The target is a plasmid stabilization system protein from Halobacteria: MPSSDDWTWAFTSQAADQFENLDAHVQDRIVSKLDEVVGSEWRDPDDFLEPLTGGPFSKLRVGQYRLACVLDRESSVLEVHRIEHRSGAYTADD

The starting binder is a nanobody: EVQLVESGGGLVQPGGSLTLSCAASGFTFSTSFMAWYRQAPGKKRELVAGVLVSGLKDYMDSVKGRFTISRDNAKNSVYLQMNSLRAEDTAVYYCAALDPKRVISEEYYWGQGTLVTVSS

Predicted starting complex, target first:
């Protein structure tokens, strides 16, 4: 069933900084996945996301990376709040 | 050391109002998800309201239109305005913080709680 709204995606300032520090290949994969999530004719963005317990955040998997996301249903925006590599999730200096 | 200190709880009649406050320290407040949870006796802790760094707010269905969450990044404080209180709102209310680095691991910081009792 096609989505009734036009979805877009956006980075928070912190997520944008993380994104800018990634290799171009990883950047391309992330953008391609985000475009797929918001552009899917037959799937709601919810169908791509794994809800995290007890809060508004969901997880989107992109290869070895995880994106912490929130769906803003009023503005139809998938907000990306954090990008983490599975093995390096806790580095403080990023 | 992370500290979240709640205040503003008390006894109030049905239909009344209370404002809860949470003063935060020991972490980067302005980039964290801030929230209020509550726990009634014999029940699990549940999210009441949250405010993201983007300003987006999320509320549980039963409090929509009655409760308002807000944050003041200059004062490292988060607030919950509770109006039209009902007996079912009786609970210990906890301030909670989720640092961006901990979002995926879901490692919240918690306050000690402040009791809200709604009784005639």
């Amino acid at each position: 069933m096609p989505s009734s709204d036009d979805w877009t995606w956006a980075f928070t300032s912190q997520a944008a900084d993380q994104f800018e520090n990634l290799d171009a290949h990883v950047q391309d994969r992330i953008v391609s996945k985000l475009d797929e999530v918001v552009g899917s004719e037959w799937r709601d963005p919810d169908d791509f996301l794994e809800p995290l317990t007890g809060g508004p955040f969901s997880k989107l998997r992109v290869g070895q990376y995880r994106l912490a996301c929130v769906l803003d249903r009023e503005s139809s925006v998938l907000e990306v709040h954090r990008i983490e590599h599975r093995s390096g999730a806790y580095t403080a200096d990023d | 050391e992370v500290q979240l200190v709640e205040s503003g709880g008390g006894l109030v009649q049905p239909g009344g109002s209370l404002t809860l406050s949470c003063a935060a320290s020991g972490f980067t407040f302005s980039t964290s998800f801030m929230a209020w949870y509550r726990q009634a006796p014999g029940k699990k802790r549940e999210l009441v309201a949250g405010v993201l760094v983007s300003g987006l707010k999320d509320y549980m269905d039963s409090v929509k239109g009655r409760f308002t969450i807000s944050r003041d990044n200059a004062k490292n404080s988060v607030y919950l305005q509770m109006n039209s209180l009902r007996a079912e709102d009786t609970a210990v209310y906890y301030c909670a913080a989720l640092d961006p680095k901990r979002v995926i691991s879901e490692e919240y910081y918690w306050g000690q709680g402040t009791l809200v009792t709604v009784s005639s």

The site spans a target loop from Leu52 to Phe57, neighboring strands bearing Ala68, Val70, Glu79, His81, Arg82 and Glu84, and Gln14 on a helix. The nanobody meets it mainly through its three binding loops, CDR1, CDR2 and CDR3. Numbering is sequential along each chain, with no antibody scheme. All structures here are computed, and every outcome is calculated from them rather than measured.

## Step 1: Two aromatics

What happens with Ser54→Tyr/Lys101→Trp, in CDR2 and CDR3?

Prediction: The pair is harmful. Binder Ser54 starts out hydrogen-bonded to target Glu79, and binder Lys101 rests against target Arg82. The variant cannot be placed reliably on the target, and either swap could be responsible.

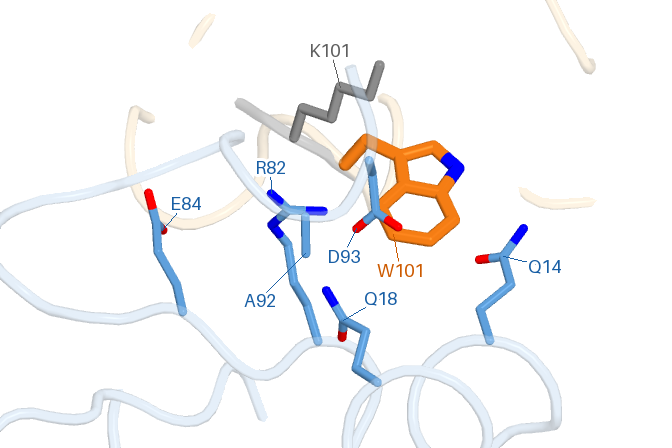
Lys101→Trp near target Gln14, Arg82 and Glu84, with the old side chain gray, the new one orange and target residues blue. In every panel, a dashed line is a polar contact in that particular model; the discussion ignores those that don't recur across predictions.

## Step 2: Aspartate at 104

How does Ile104→Asp fare in CDR3?

Prediction: It is harmful. Isoleucine lies against target Glu84, whereas the aspartate variant has no dependable binding geometry. Repulsion between two neighboring acids is a plausible cause.

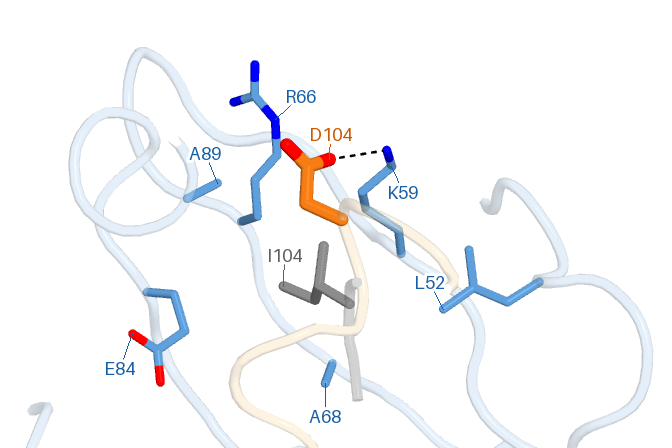
Ile104→Asp near target Arg66, Ala68 and Glu84.

## Step 3: A charge reversal

What follows from Glu106→Arg, further along CDR3?

Prediction: The reversal is harmful. Glutamate touches target Leu52 and Thr53 and hydrogen-bonds to the latter's backbone. Arginine probably cannot replace it as a hydrogen-bond acceptor, and the modelled complex becomes uncertain.

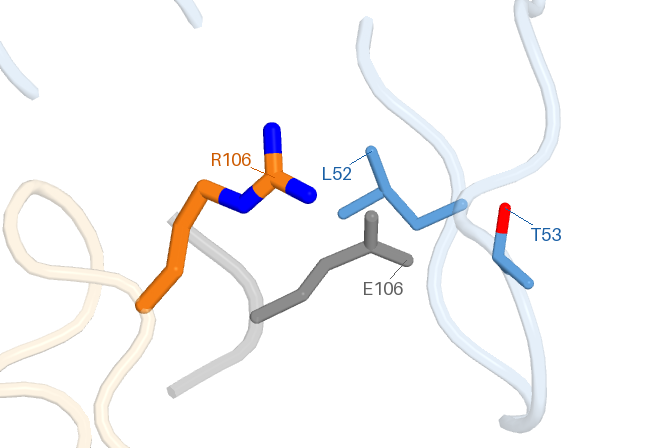
Glu106→Arg laid onto the earlier design's pose, beside target Leu52 and Thr53.

## Step 4: Threonine at 100

What does Pro100→Thr do in CDR3?

Prediction: This swap is helpful and enters the running best. Both residues touch target Gln14, but proline's backbone hydrogen bond to target Arg82 disappears. The contacts do not explain the gain, though removing the rigid ring may let the loop settle differently.

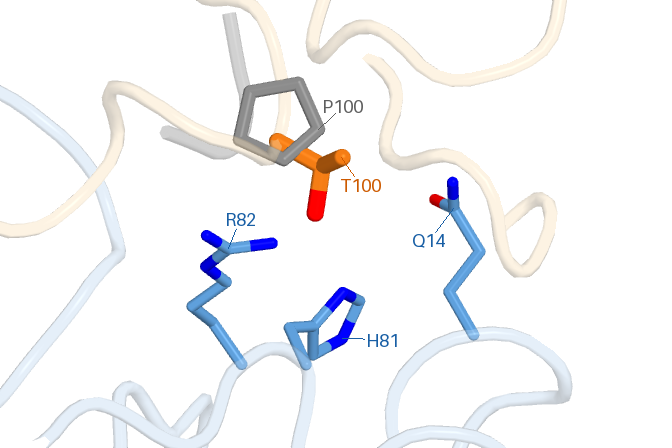
Pro100→Thr near target Gln14, His81 and Arg82.

## Step 5: The end of CDR3

Where does Glu106→Thr/Tyr108→Leu take the design?

Prediction: Together they are very harmful. Binder Glu106 hydrogen-bonds to the backbone and side chain of target Thr53, while binder Tyr108 only grazes that loop. No convincing complex emerges afterward, perhaps because threonine lacks glutamate's reach, although the swaps are not separated here.

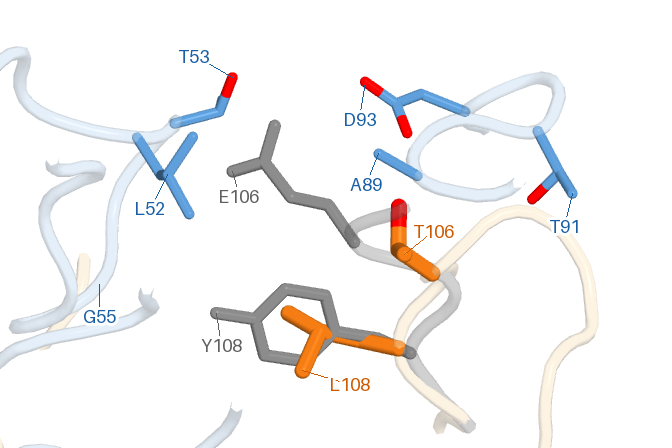
Glu106→Thr/Tyr108→Leu laid onto the earlier design's pose, near target Leu52, Thr53 and Gly55.

## Step 6: Tryptophan at 104

How does CDR3 respond to Ile104→Trp?

Prediction: Tryptophan is helpful and is carried forward. Isoleucine touches target Arg66, Ala68 and Glu84. Tryptophan spreads across target Leu52, Lys59, Arg66, Leu67 and Ala68 and hydrogen-bonds to Glu84. A broad ring with an NH donor seems well suited to a packing surface bordered by an acid.

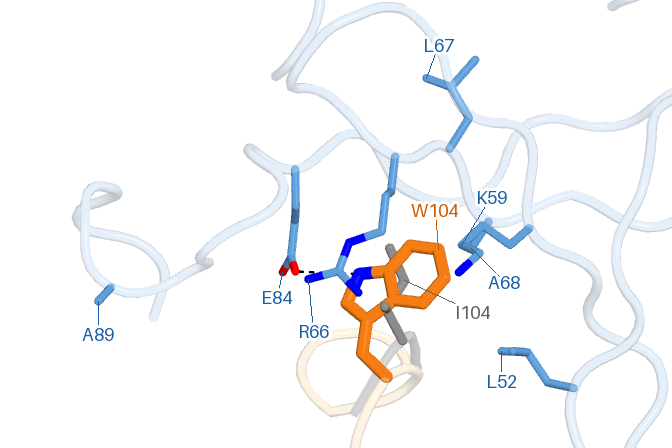
Ile104→Trp among target Leu52, Lys59, Arg66, Leu67, Ala68 and Glu84.

## Step 7: Positions 106 and 108

What about Glu106→Leu/Tyr108→Asn in CDR3?

Prediction: This combination is severely harmful. In the running best, Glu106 bonds to the backbone of target Thr53, and Tyr108 skims target Gly54 and Gly55. The variant's placement is unreliable. Leucine's side chain cannot hydrogen-bond, which may matter, but asparagine could also contribute.

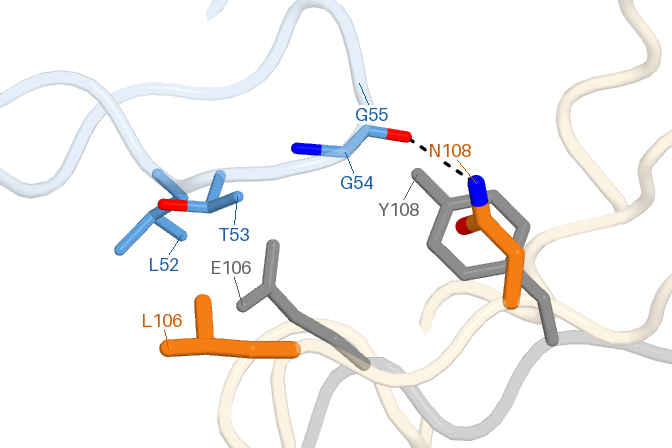
Glu106→Leu/Tyr108→Asn beside target Leu52 through Gly55.

## Step 8: An added methyl

Does Ser54→Thr change anything in CDR2?

Prediction: It is harmless, with no real gain, so serine stays. Threonine preserves the hydrogen bond to target Glu79 and adds packing against it, suggesting that the shared hydroxyl matters more than the methyl.

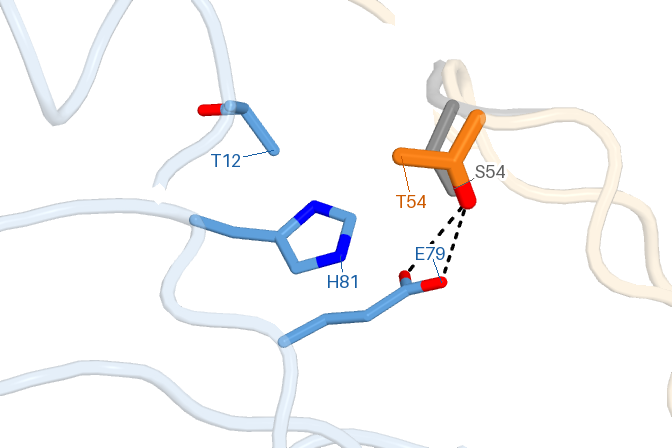
Ser54→Thr near target Thr12, Glu79 and His81.

## Step 9: Proline at 101

What is the effect of Lys101→Pro in CDR3?

Prediction: Proline is harmful here. Both residues lean on target Arg82, so the contacts leave the loss unexplained. A constrained backbone or the missing charge may be involved.

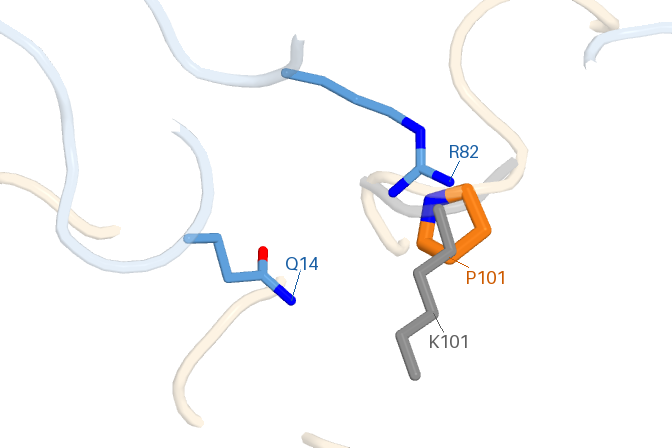
Lys101→Pro near target Gln14 and Arg82.

## Step 10: An isomer

How does Leu52→Ile play out in the binder's CDR2?

Prediction: The swap is very harmful. Leucine touches target Phe57, Val70 and His81, and isoleucine loses Phe57, probably because it branches closer to the backbone. New contacts from binder Trp104 to target Glu84 and from binder Tyr108 to the backbone of target Gly55 do not compensate.

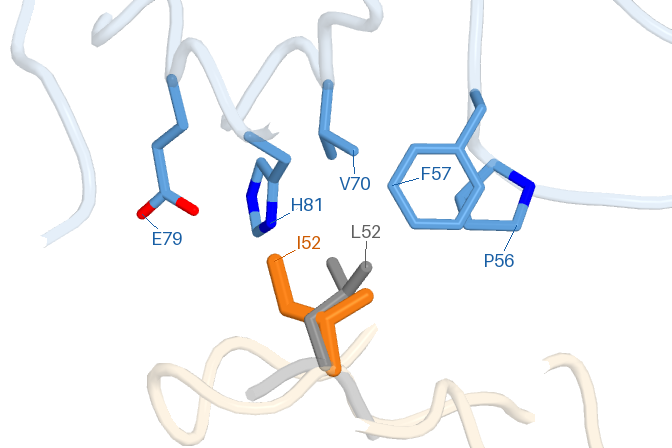
Binder Leu52→Ile near target Phe57, Val70 and His81.

## Step 11: Leucine at 58

What comes of Asp58→Leu in CDR2?

Prediction: It is helpful, giving a new running best. Aspartate hardly reaches target Pro56, while leucine settles against it. A nonpolar side chain is plausibly a better partner for proline's hydrocarbon ring than a short acid.

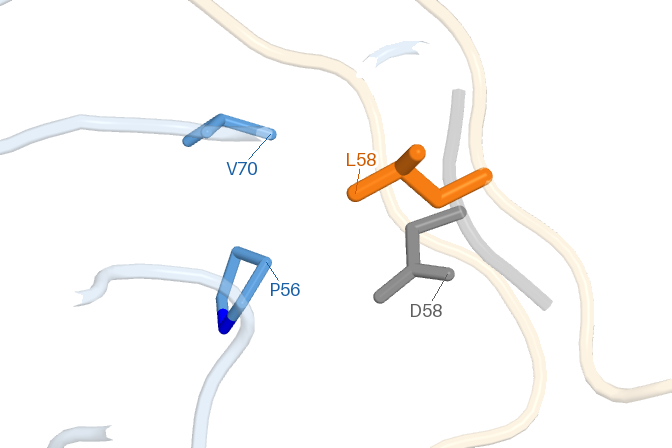
Asp58→Leu near target Pro56 and Val70.

## Step 12: Two amides

How does Lys101→Gln/Trp104→Asn fare in CDR3?

Prediction: The pair is strongly harmful. Lysine's contact with target Arg82 and tryptophan's broad footprint, including its bond to target Glu84, give way to an uncertain complex. Losing the large ring is a likely cause, though glutamine's share is unknown.

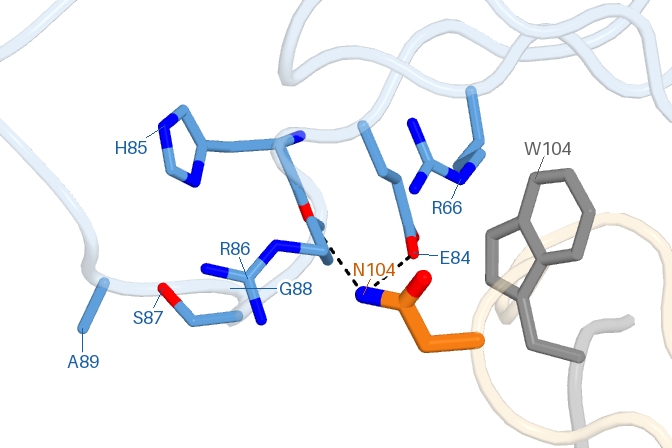
Trp104→Asn near target Arg66, Glu84 and His85.

## Step 13: Tyrosine at 58

What does Leu58→Tyr bring to CDR2?

Prediction: Tyrosine is harmful, so leucine remains. The packing against target Pro56 goes, and no consistent contact replaces it. The larger, rigid ring may fit this spot poorly.

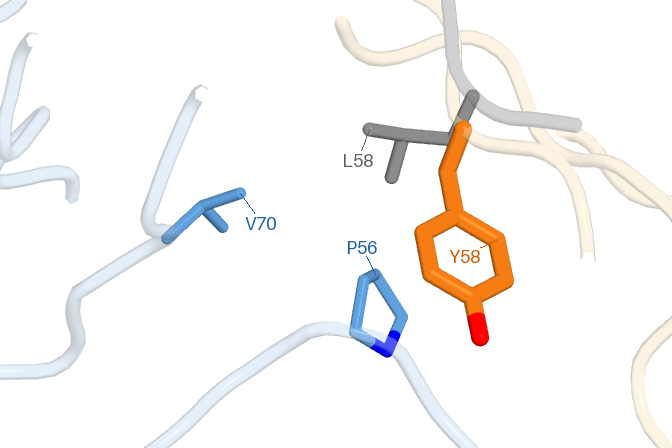
Leu58→Tyr near target Pro56 and Val70.

## Step 14: Positions 54 and 101

What happens with Ser54→Tyr/Lys101→Ala, across CDR2 and CDR3?

Prediction: These swaps are very harmful together. Tyrosine trades serine's bond to target Glu79 for packing against target Thr12 and Ser13, and binder Leu56 also loses Glu79. Alanine scarcely reaches target Arg82, where lysine rests. Any of these losses could contribute.

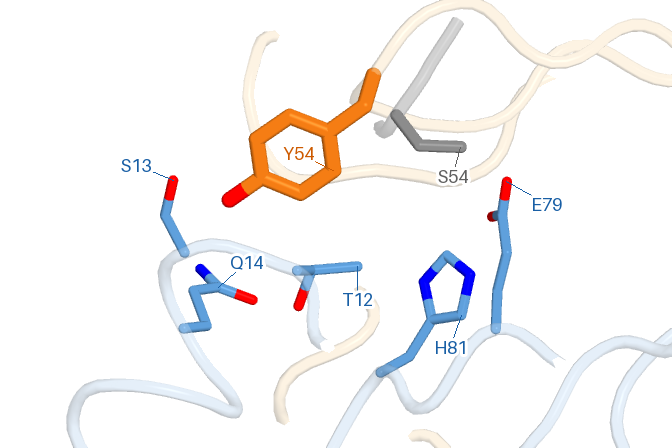
Ser54→Tyr near target Thr12, Ser13 and Glu79.

## Step 15: An added hydroxyl

How does CDR1 take Phe33→Tyr?

Prediction: The change is harmless, and the running best keeps phenylalanine. Either ring sits against target Pro56 and Phe57, so the hydroxyl appears to add little.

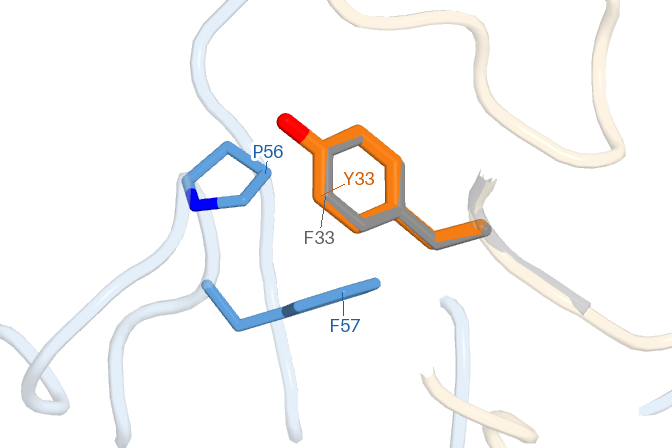
Phe33→Tyr beside target Pro56 and Phe57.

## Step 16: Serine at 104

What follows from Trp104→Ser in CDR3?

Prediction: Serine is severely harmful. Without the ring that covers target Leu52, Lys59 and Arg66 through Ala68 and bonds to Glu84, the binder has no reliable placement. This single swap suggests that a small hydrogen-bond donor cannot stand in for broad packing.

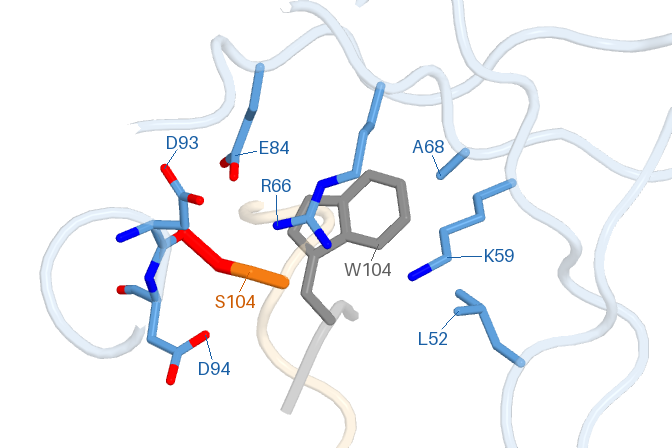
Trp104→Ser near target Leu52, Lys59, Arg66, Ala68 and Glu84.

## Step 17: Two charges

Where does Leu58→Lys/Thr100→Glu, in CDR2 and CDR3, lead?

Prediction: The pair is helpful, and both swaps are kept. Lysine retains leucine's contact with target Pro56 and adds a hydrogen bond to the backbone of target Leu71. Threonine, by now bonded to target Gln14 and touching Arg82, yields to a glutamate that lies against target Phe57 and bonds to His81. Both newcomers offer a carbon stem with a polar tip, but neither can take sole credit.

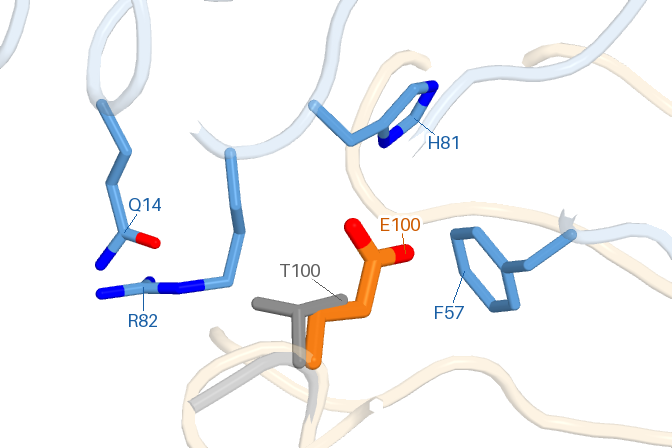
Thr100→Glu near target Gln14, Phe57, His81 and Arg82.

## Step 18: Positions 98 and 108

What does Leu98→Met/Tyr108→Leu do in CDR3?

Prediction: The pair is harmless, leaving the running best unchanged. Methionine keeps the contact with target Phe57. Leucine at 108 rests on target Gly54, which tyrosine only brushes, and binder Glu106 gains a bond to target Thr53. This tolerance hints that losing Glu106 is the larger problem in step 5.

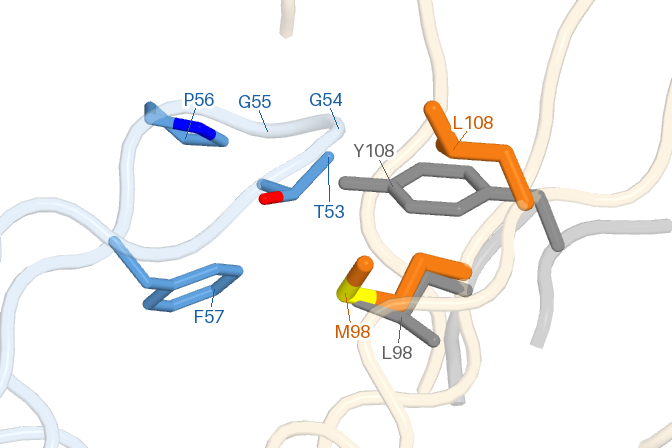
Leu98→Met/Tyr108→Leu along target Thr53 through Phe57.

## What this target wants

The overall best is the design from step 17: EVQLVESGGGLVQPGGSLTLSCAASGFTFSTSFMAWYRQAPGKKRELVAGVLVSGLKKYMDSVKGRFTISRDNAKNSVYLQMNSLRAEDTAVYYCAALDEKRVWSEEYYWGQGTLVTVSS

It differs from the start by Asp58→Lys/Pro100→Glu/Ile104→Trp and is predicted to bind far better. Its confidently modelled interface also includes two framework contacts: binder Tyr37 bonds to the backbone of target Gly54, and binder Lys64 forms a salt bridge with target Glu74.

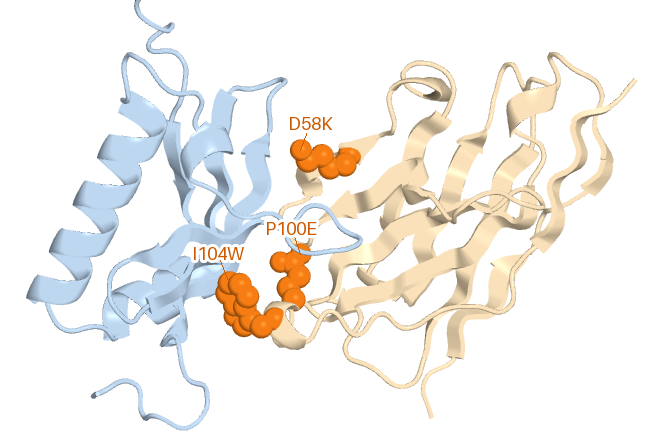
The whole final complex, with the target pale blue, the binder pale orange and side chains that differ from the start as orange spheres.

The predictions favor nonpolar packing around target Phe57, supplied by binder Phe33, Leu52, Leu98 and Val103. Tyrosine is tolerated at 33, and apparently methionine at 98, but binder position 52 is sensitive to shape and strongly prefers leucine to isoleucine. At 104 they favor tryptophan, which combines wide coverage with a bond to target Glu84.

Around that core, they favor a small hydroxyl side chain at binder position 54 for target Glu79, lysine at 101 beside target Arg82, and glutamate at 106 beside target Thr53. Binder position 58 does best when it reaches target Pro56, with Lys58 and Glu100 together the best combination tried.

They disfavor small polar residues at 104, arginine at 106, proline at 101 and tyrosine at 58. Tyrosine at 54 and threonine or leucine at 106 also look worth avoiding, though that evidence comes only from paired swaps.